The starting design was a 67-residue minibinder, modelled with its third strand paired along an exposed strand of a flavodoxin-like protein from Solobacterium and its first helix lying alongside.

Target sequence: MTVLFINAAFRENSRTNALAQKYLSTLTDDIETVNLGEEDIQPLQKASLEKYCKDSHSHEFSDDMYRYAKQYAKADEIVIAAPFWNFGLPAVLHAYLELVCTQGLTFDLNKAGEYYSLCQAKKLVLILTAGGNVPENDCAISFIRTLCKEFWKIDDVRYYYADGIDLVGAYVNSKLEKVVKQYGNS

Starting binder: GPEEIAEEALEEFEEILGAEVEAAEYEVDDDDDDDEVVVTMTVWVRDPDTGELTIYNLIVIHRRRRR

The predicted pose of the binder on its target:
Amino acid sequence: MTVLFINAAFRENSRTNALAQKYLSTLTDDIETVNLGEEDIQPLQKASLEKYCKDSHSHEFSDDMYRYAKQYAKADEIVIAAPFWNFGLPAVLHAYLELVCTQGLTFDLNKAGEYYSLCQAKKLVLILTAGGNVPENDCAISFIRTLCKEFWKIDDVRYYYADGIDLVGAYVNSKLEKVVKQYGNS
Amino acid sequence: GPEEIAEEALEEFEEILGAEVEAAEYEVDDDDDDDEVVVTMTVWVRDPDTGELTIYNLIVIHRRRRR
């Protein structure tokens, strides 16, 4: 069993990375890591998009740029660590996912125009922290949930996150007191 | 059932943190039309060294077996 760890939480003293490392320490499987702070990943631009479209049309994925999608499709569990930036995910993670979401490598279309998965992952975990609150209609959790449902067809999806971590401790204690008063000890 | 999903998720998260959860609450959305069960949890964890509380949010989605 192989766990693929995609690390977009590469800043020094990252609280997201710390939580991710705690999760990873509970796993007994082989862990393959993609450190997005160390990878040379660029969004598709004019030349690379032209190559991408040509390769997709001919179903020829020999270029090294497709190594991420091939690795992703083989994983048995996906773990993503990312900070919550601008109501969404970091740009480098979007660039990585753009390459991962290659038709013919991680998903495809049947003749009826329906998506089906080429991934074997049974579980995905997104680990996320935010200085402020994450709103109900965010663009990070919702984005990953959509890909899991529409492209990769992953049946066990988990989001472990802490938001408001830059808020003062009095705020955190006040939220707990409201819950305890309303429901007693849960 | 949904309660078992919530209990399993809480136990997993306690193992991840190496700490007991001080308080938790959860909601279940088991919509027959969506073929999935969604458990949303709010979890309060107190750091045993500093006494500080941290709020964690867990969303666990189990999709029913595909056709």

All structures and binding outcomes here were computed rather than measured.

Binder Asn57, Ile59, Ile61 and Arg63 made backbone hydrogen bonds to target Tyr161, Tyr159, Val157 and Asp155, respectively. Binder Phe13, Ile16 and Leu58 gathered around target Tyr160, while binder Glu8, Glu12 and Glu36 formed salt bridges with the target's basic side chains. Each trial started from the best design so far, the baseline.

## Trial 1

Carrying Leu53Ala, Asn57Ile and Leu58Met, the binder was predicted to be far weaker than the baseline. No reliable pose emerged to explain why. All three swaps lay in the pairing strand, and isoleucine could not have reproduced the Asn57 side-chain hydrogen bond to target Asp163.

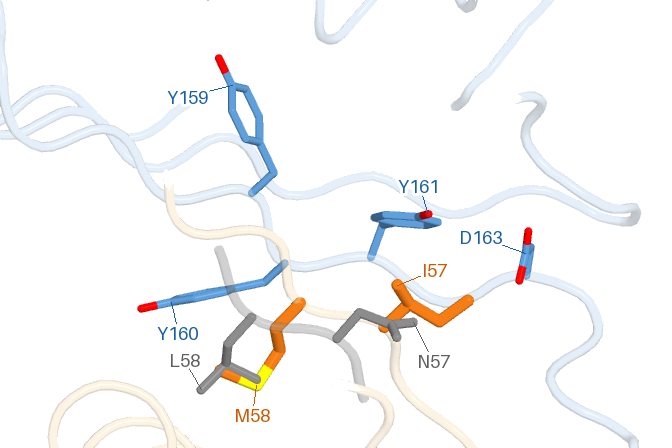
Asn57Ile and Leu58Met near target Tyr160, Tyr161 and Asp163, with old side chains gray, new ones orange and target residues blue. Dashes in these pictures mark polar contacts in a single prediction; a bond that most other predictions lack is treated as absent in the text.

## Trial 2

In the predictions, Leu17Ile, Tyr56Phe and Asn57Arg appeared to compromise binding. Arg57 formed a salt bridge with target Asp163 but approached target Lys175, where repulsion may have offset the gain. Phe56 kept target Ala162 and lost target Leu19, while helix position 17 remained peripheral.

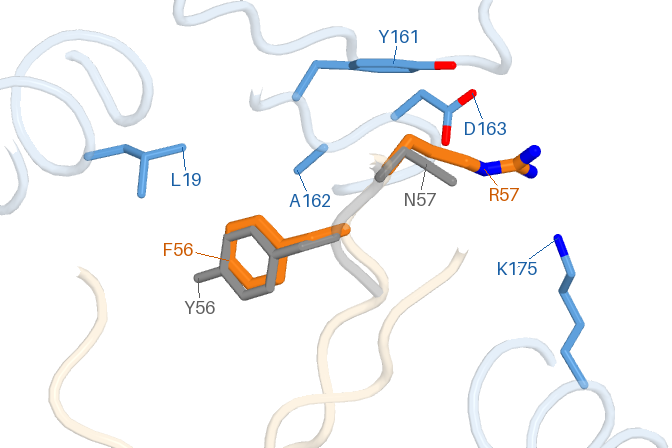
Asn57Arg and Tyr56Phe with target Leu19, Ala162, Asp163 and Lys175.

## Trial 3

For modelled binding, Glu12Arg, Glu22Lys and Leu58Phe were harmful. On the helix, Glu12 had bridged target Lys123 and Arg158. Arginine instead hydrogen-bonded to target Thr26 and put positive charge beside that lysine, a plausible cost. Phe58 still rested on target Tyr160, and binder Lys22 made no lasting contact.

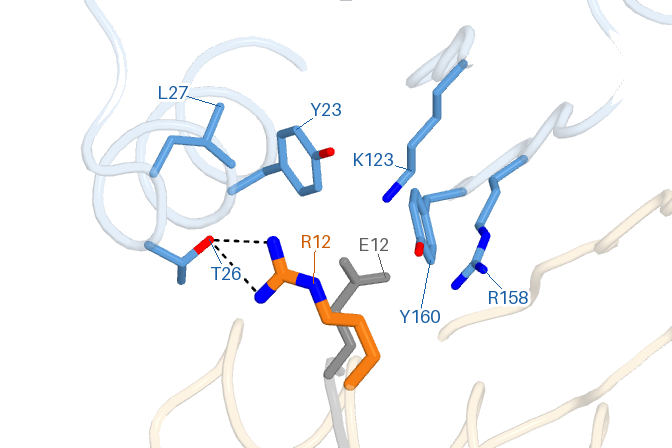
Glu12Arg among target Thr26, Lys123, Arg158 and Tyr160.

## Trial 4

For the Leu17Met, Asn57Gly and Val60Ala variant, predicted affinity fell. Gly57 preserved the backbone pairing but lost the packing on target Tyr161 and the hydrogen bond to target Asp163. Ala60 hardly reached target Arg158, and Met17 stayed peripheral. The strand apparently needed its side chains as well as its backbone.

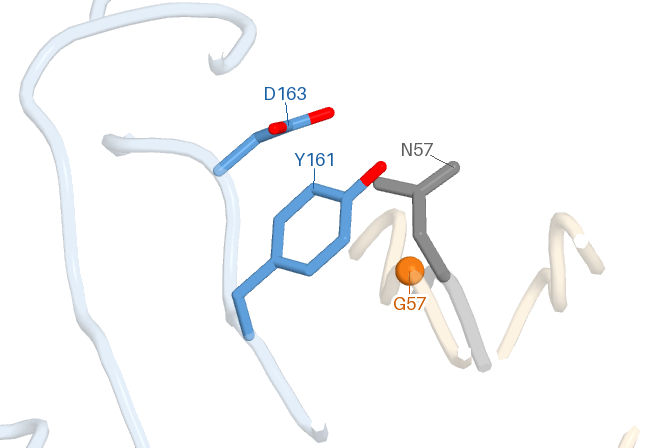
Asn57Gly opposite target Tyr161 and Asp163.

## Trial 5

With Ile16Val and Leu17Met in its helix, the binder was predicted to be stronger, and became the baseline. Val16 kept target Lys22 and Tyr23 but gave up target Thr26 and Tyr160, while Met17 only grazed the surface. Binder Glu12 now packed against target Tyr23, binder Glu15 met target Thr26, and binder Glu20 bridged to target Lys22. The smaller valine may have let the helix settle differently, though it was not tested alone.

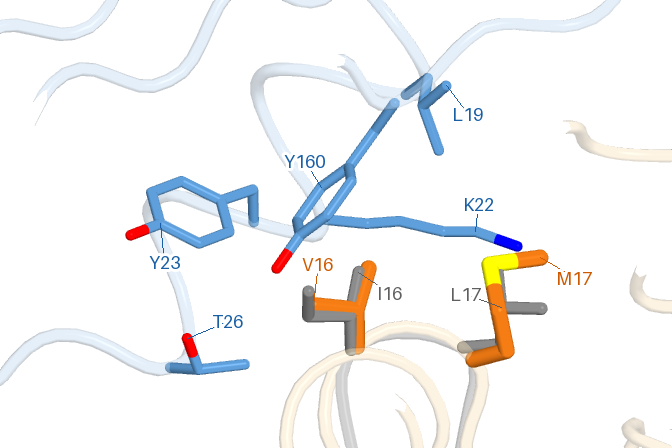
Ile16Val and Leu17Met facing target Leu19, Lys22, Tyr23 and Thr26.

## Trial 6

Glu8Trp, Glu12Asp and Met41Phe appeared to compromise predicted binding severely, leaving no trustworthy pose. Tryptophan removed the charge that had paired with target Arg158, and the shorter aspartate may have struggled to span target Lys123 and Arg158. Met41, on the second strand, had made no steady contact with the target.

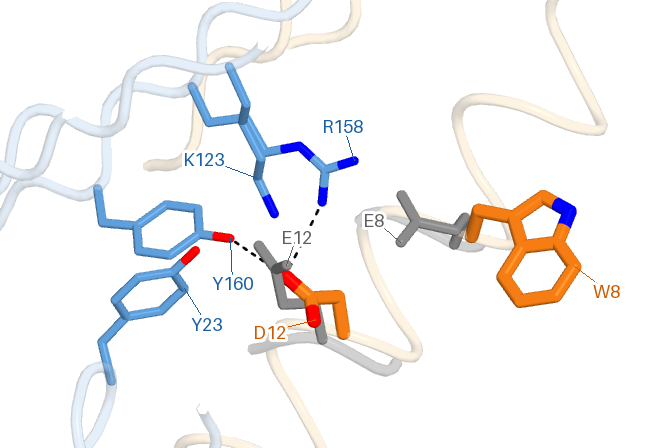
Glu12Asp and Glu8Trp near target Lys123, Arg158 and Tyr160.

## Trial 7

For computed binding, Glu15Lys, Ala24Leu and His62Lys were beneficial, and all were carried forward. His62 had only brushed target Asp155, whereas lysine packed against target Asp156 and formed a salt bridge with it. That seemed the likeliest gain, despite the nearby positive charge of target Arg158. Lys15 kept target Thr26, first-strand Leu24 traded packing on target Tyr183 for a glancing contact with target Val179, and the binder's Glu20 salt bridge disappeared.

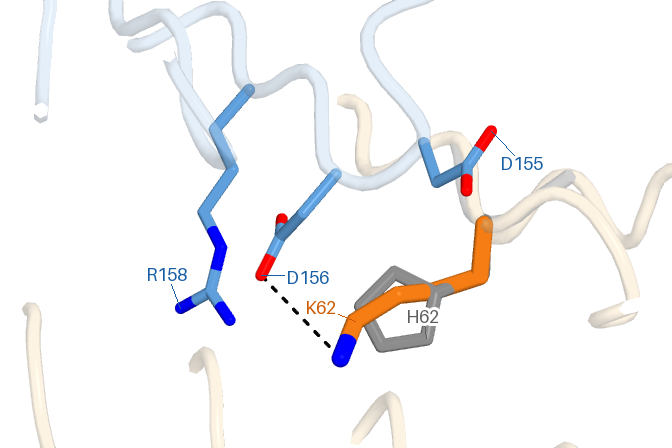
His62Lys beside target Asp155, Asp156 and Arg158.

## Trial 8

For the Lys15Phe, Glu22His and Leu53Thr variant, expected affinity dropped below the baseline. Leu53 had lain against target Val172, Asn173 and Leu176, and the smaller, polar threonine lost those contacts. Phe15 still met target Thr26, and His22 made no stable contact. The pose also shifted, making blame hard to assign.

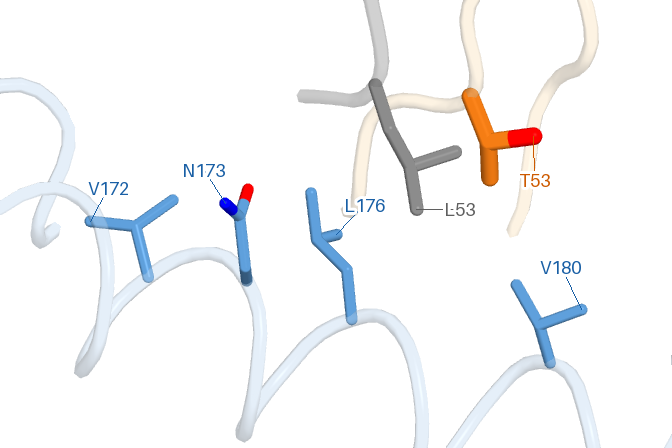
Leu53Thr with target Val172, Asn173 and Leu176.

## Trial 9

Carrying Glu36Ser, Leu58Gln and Ile59Val, the binder was modelled as far weaker. Second-strand Ser36 lost the salt bridge to target Arg145. Gln58 hydrogen-bonded to target Tyr160 but brought a polar group into a hydrophobic cluster, possibly at a cost. In the shifted pose, Val59 kept its backbone pairing and exchanged packing on target Tyr161 for target Tyr171.

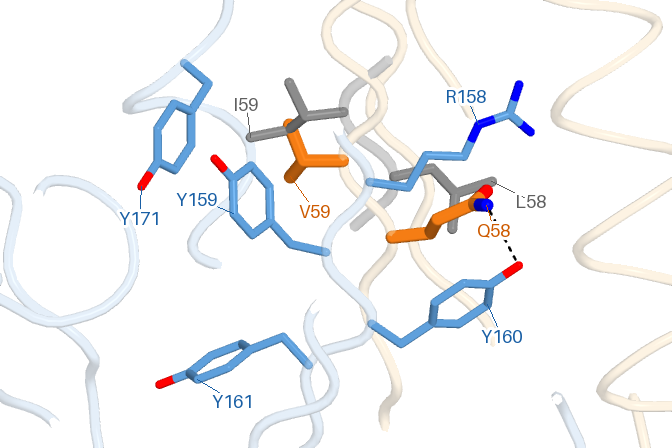
Ile59Val and Leu58Gln with target Tyr159, Tyr160, Tyr161 and Tyr171.

## Trial 10

In the calculations, Val16Gln, Asn57Ile and Lys62Asn appeared to weaken binding greatly. The binder could not be placed with confidence, so any explanation rested on the old contacts. The swaps removed a compact hydrophobic group from target Lys22 and Tyr23, a hydrogen-bond partner from target Asp163 and a countercharge from target Asp156.

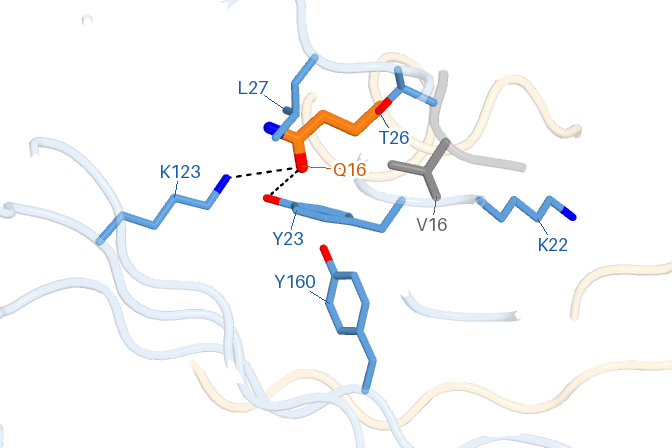
Val16Gln near target Lys22, Tyr23 and Thr26.

## Trial 11

For predicted binding, Glu8Tyr, Tyr56Trp and Lys62Arg were very harmful. Tyr8 and Arg62 packed against target Arg158 and Asp156, respectively, but neither retained the salt bridge there. Trp56 added contacts with target Tyr160 and Tyr161. Broader packing apparently did not make up for the lost charge pairs.

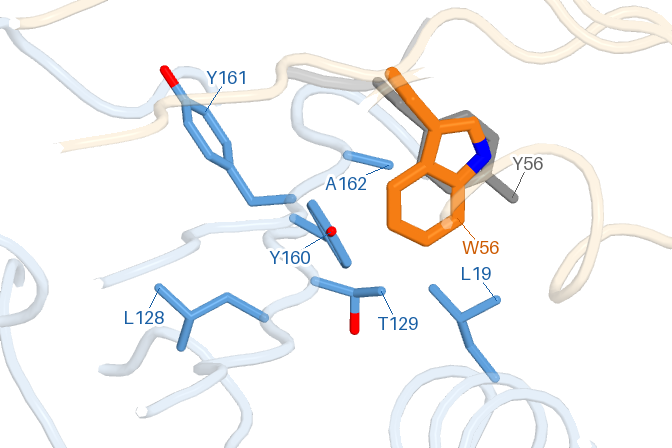
Tyr56Trp among target Leu19, Tyr160, Tyr161 and Ala162.

## Trial 12

For the Ala9Gly, Phe13Tyr and Tyr56Phe variant, computed affinity fell sharply. Tyr13 scarcely reached target Tyr160, where phenylalanine had packed, and Phe56 again lost target Leu19. Position 9 stayed marginal to the interface, although glycine could have destabilized the helix.

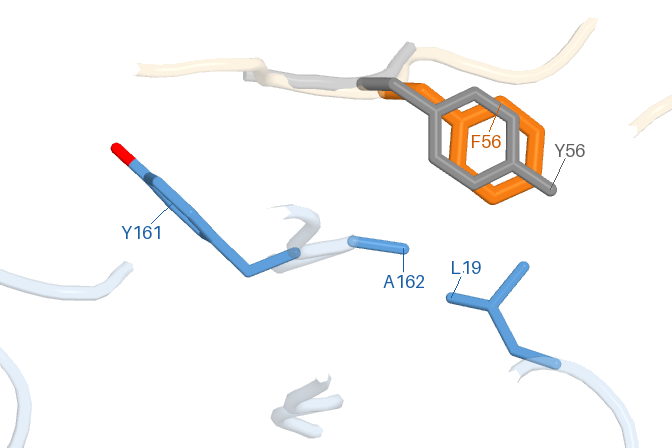
Tyr56Phe with target Leu19, Tyr161 and Ala162.

## Trial 13

With Glu8Ser, Glu22Ile and Lys62Tyr, the binder was expected to be far weaker than the baseline. Ser8 offered target Arg158 only a hydrogen bond, and Tyr62 lay against target Asp156 without a complementary charge. Ile22 gained packing on target Leu176, seemingly too little to replace those salt bridges.

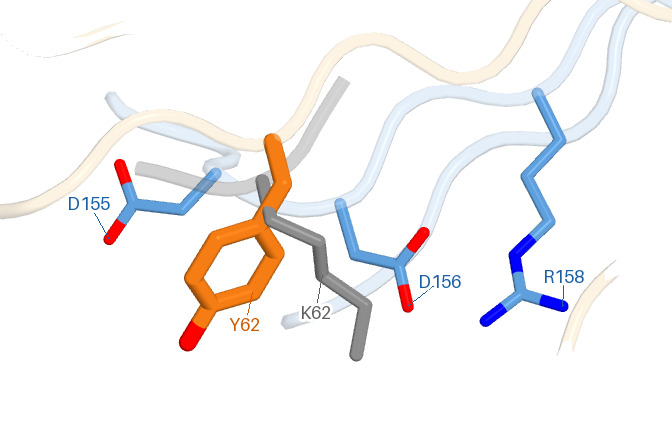
Lys62Tyr beside target Asp155, Asp156 and Arg158.

## Trial 14

Ala23Val, Glu25Ser and Lys62Arg appeared to boost predicted binding, and this design became the baseline. Unlike in trial 11, Arg62 kept the salt bridge to target Asp156, and binder Arg63 gained packing on target Ile154. Yet neither first-strand swap left a steady contact, although Glu25 had engaged target Val179 and Tyr183. Binder Trp44 and Leu53 also lost packing, so the contacts did not fully explain the improvement.

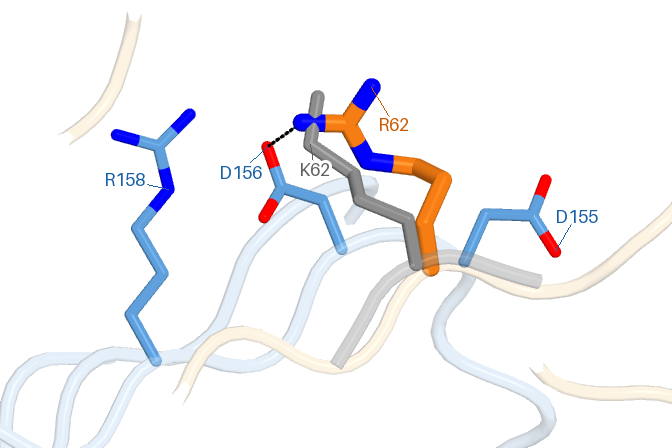
Lys62Arg beside target Asp155, Asp156 and Arg158.

## Trial 15

For modelled binding, Glu36Gln, Asn57Ser and Arg63Leu were strongly detrimental. The backbone pairing survived, but Gln36 reduced the salt bridge with target Arg145 to a hydrogen bond and packing. Ser57 lost the hydrogen bond to target Asp163, and Leu63 lost the salt bridge to target Asp155. Together these losses suggested that the polar partnerships mattered.

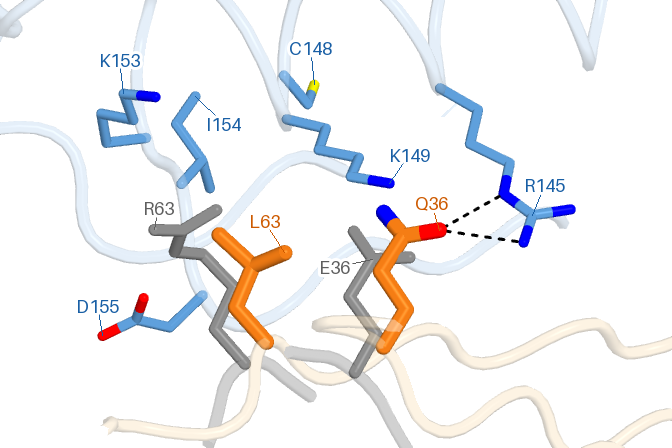
Arg63Leu and Glu36Gln with target Arg145, Lys149, Ile154 and Asp155.

## Trial 16

For the Leu58Tyr and Ile59Tyr variant, predicted affinity dropped steeply. Both rings packed against the target's strand tyrosines, and Tyr58 hydrogen-bonded to target Tyr160. However, binder Glu12 lost its packing on target Tyr23 and Tyr160, and binder Arg63 lost target Ile154. The extra bulk may have disturbed the surrounding fit.

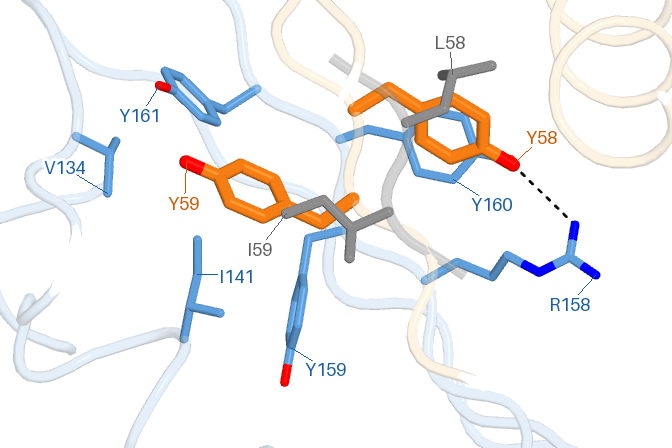
Ile59Tyr and Leu58Tyr against target Tyr159, Tyr160 and Tyr161.

## Trial 17

Carrying Trp44Asp and Arg62Lys, the binder was predicted to bind about as well as the baseline, which was retained. Second-strand Trp44 by then only skimmed target Leu176, so there was probably little to lose. Lys62 made the same salt bridge to target Asp156 as arginine had.

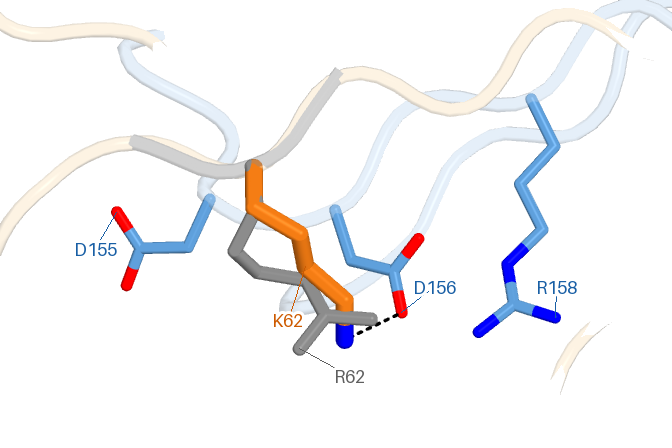
Arg62Lys beside target Asp155, Asp156 and Arg158.

## The final design and the target's preferences

The best design came from trial 14, with a confidently modelled interface and far better predicted binding than the start. It carried Glu15Lys, Ile16Val, Leu17Met, Ala23Val, Ala24Leu, Glu25Ser and His62Arg.

Final binder: GPEEIAEEALEEFEKVMGAEVEVLSYEVDDDDDDDEVVVTMTVWVRDPDTGELTIYNLIVIRRRRRR

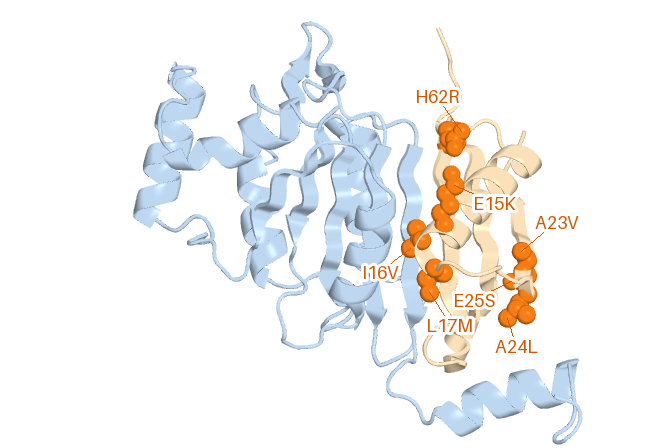
The final complex, with the target pale blue, the binder pale orange and side chains that differ from the start as orange spheres.

Because swaps always came in groups, the preferences at single positions remained inferences. The predictions favored a strand paired with target residues 155 to 161, with aliphatic side chains at binder positions 58 to 61, Tyr56 reaching target Leu19, and Asn57 bonding to target Asp163. On the helix, they favored Phe13 against target Tyr160 and a compact hydrophobic residue at position 16.

They also favored matched charges around that core: binder glutamates at 8, 12 and 36 for target Arg158, Lys123 and Arg145, lysine or arginine at 62 for target Asp156, and arginine at 63 for target Asp155. Contacts from binder positions 25 and 44 looked dispensable. The changes to avoid, by these predictions, were neutralizing or reversing the paired charges, replacing Asn57, and putting aromatic bulk in the middle of the pairing strand.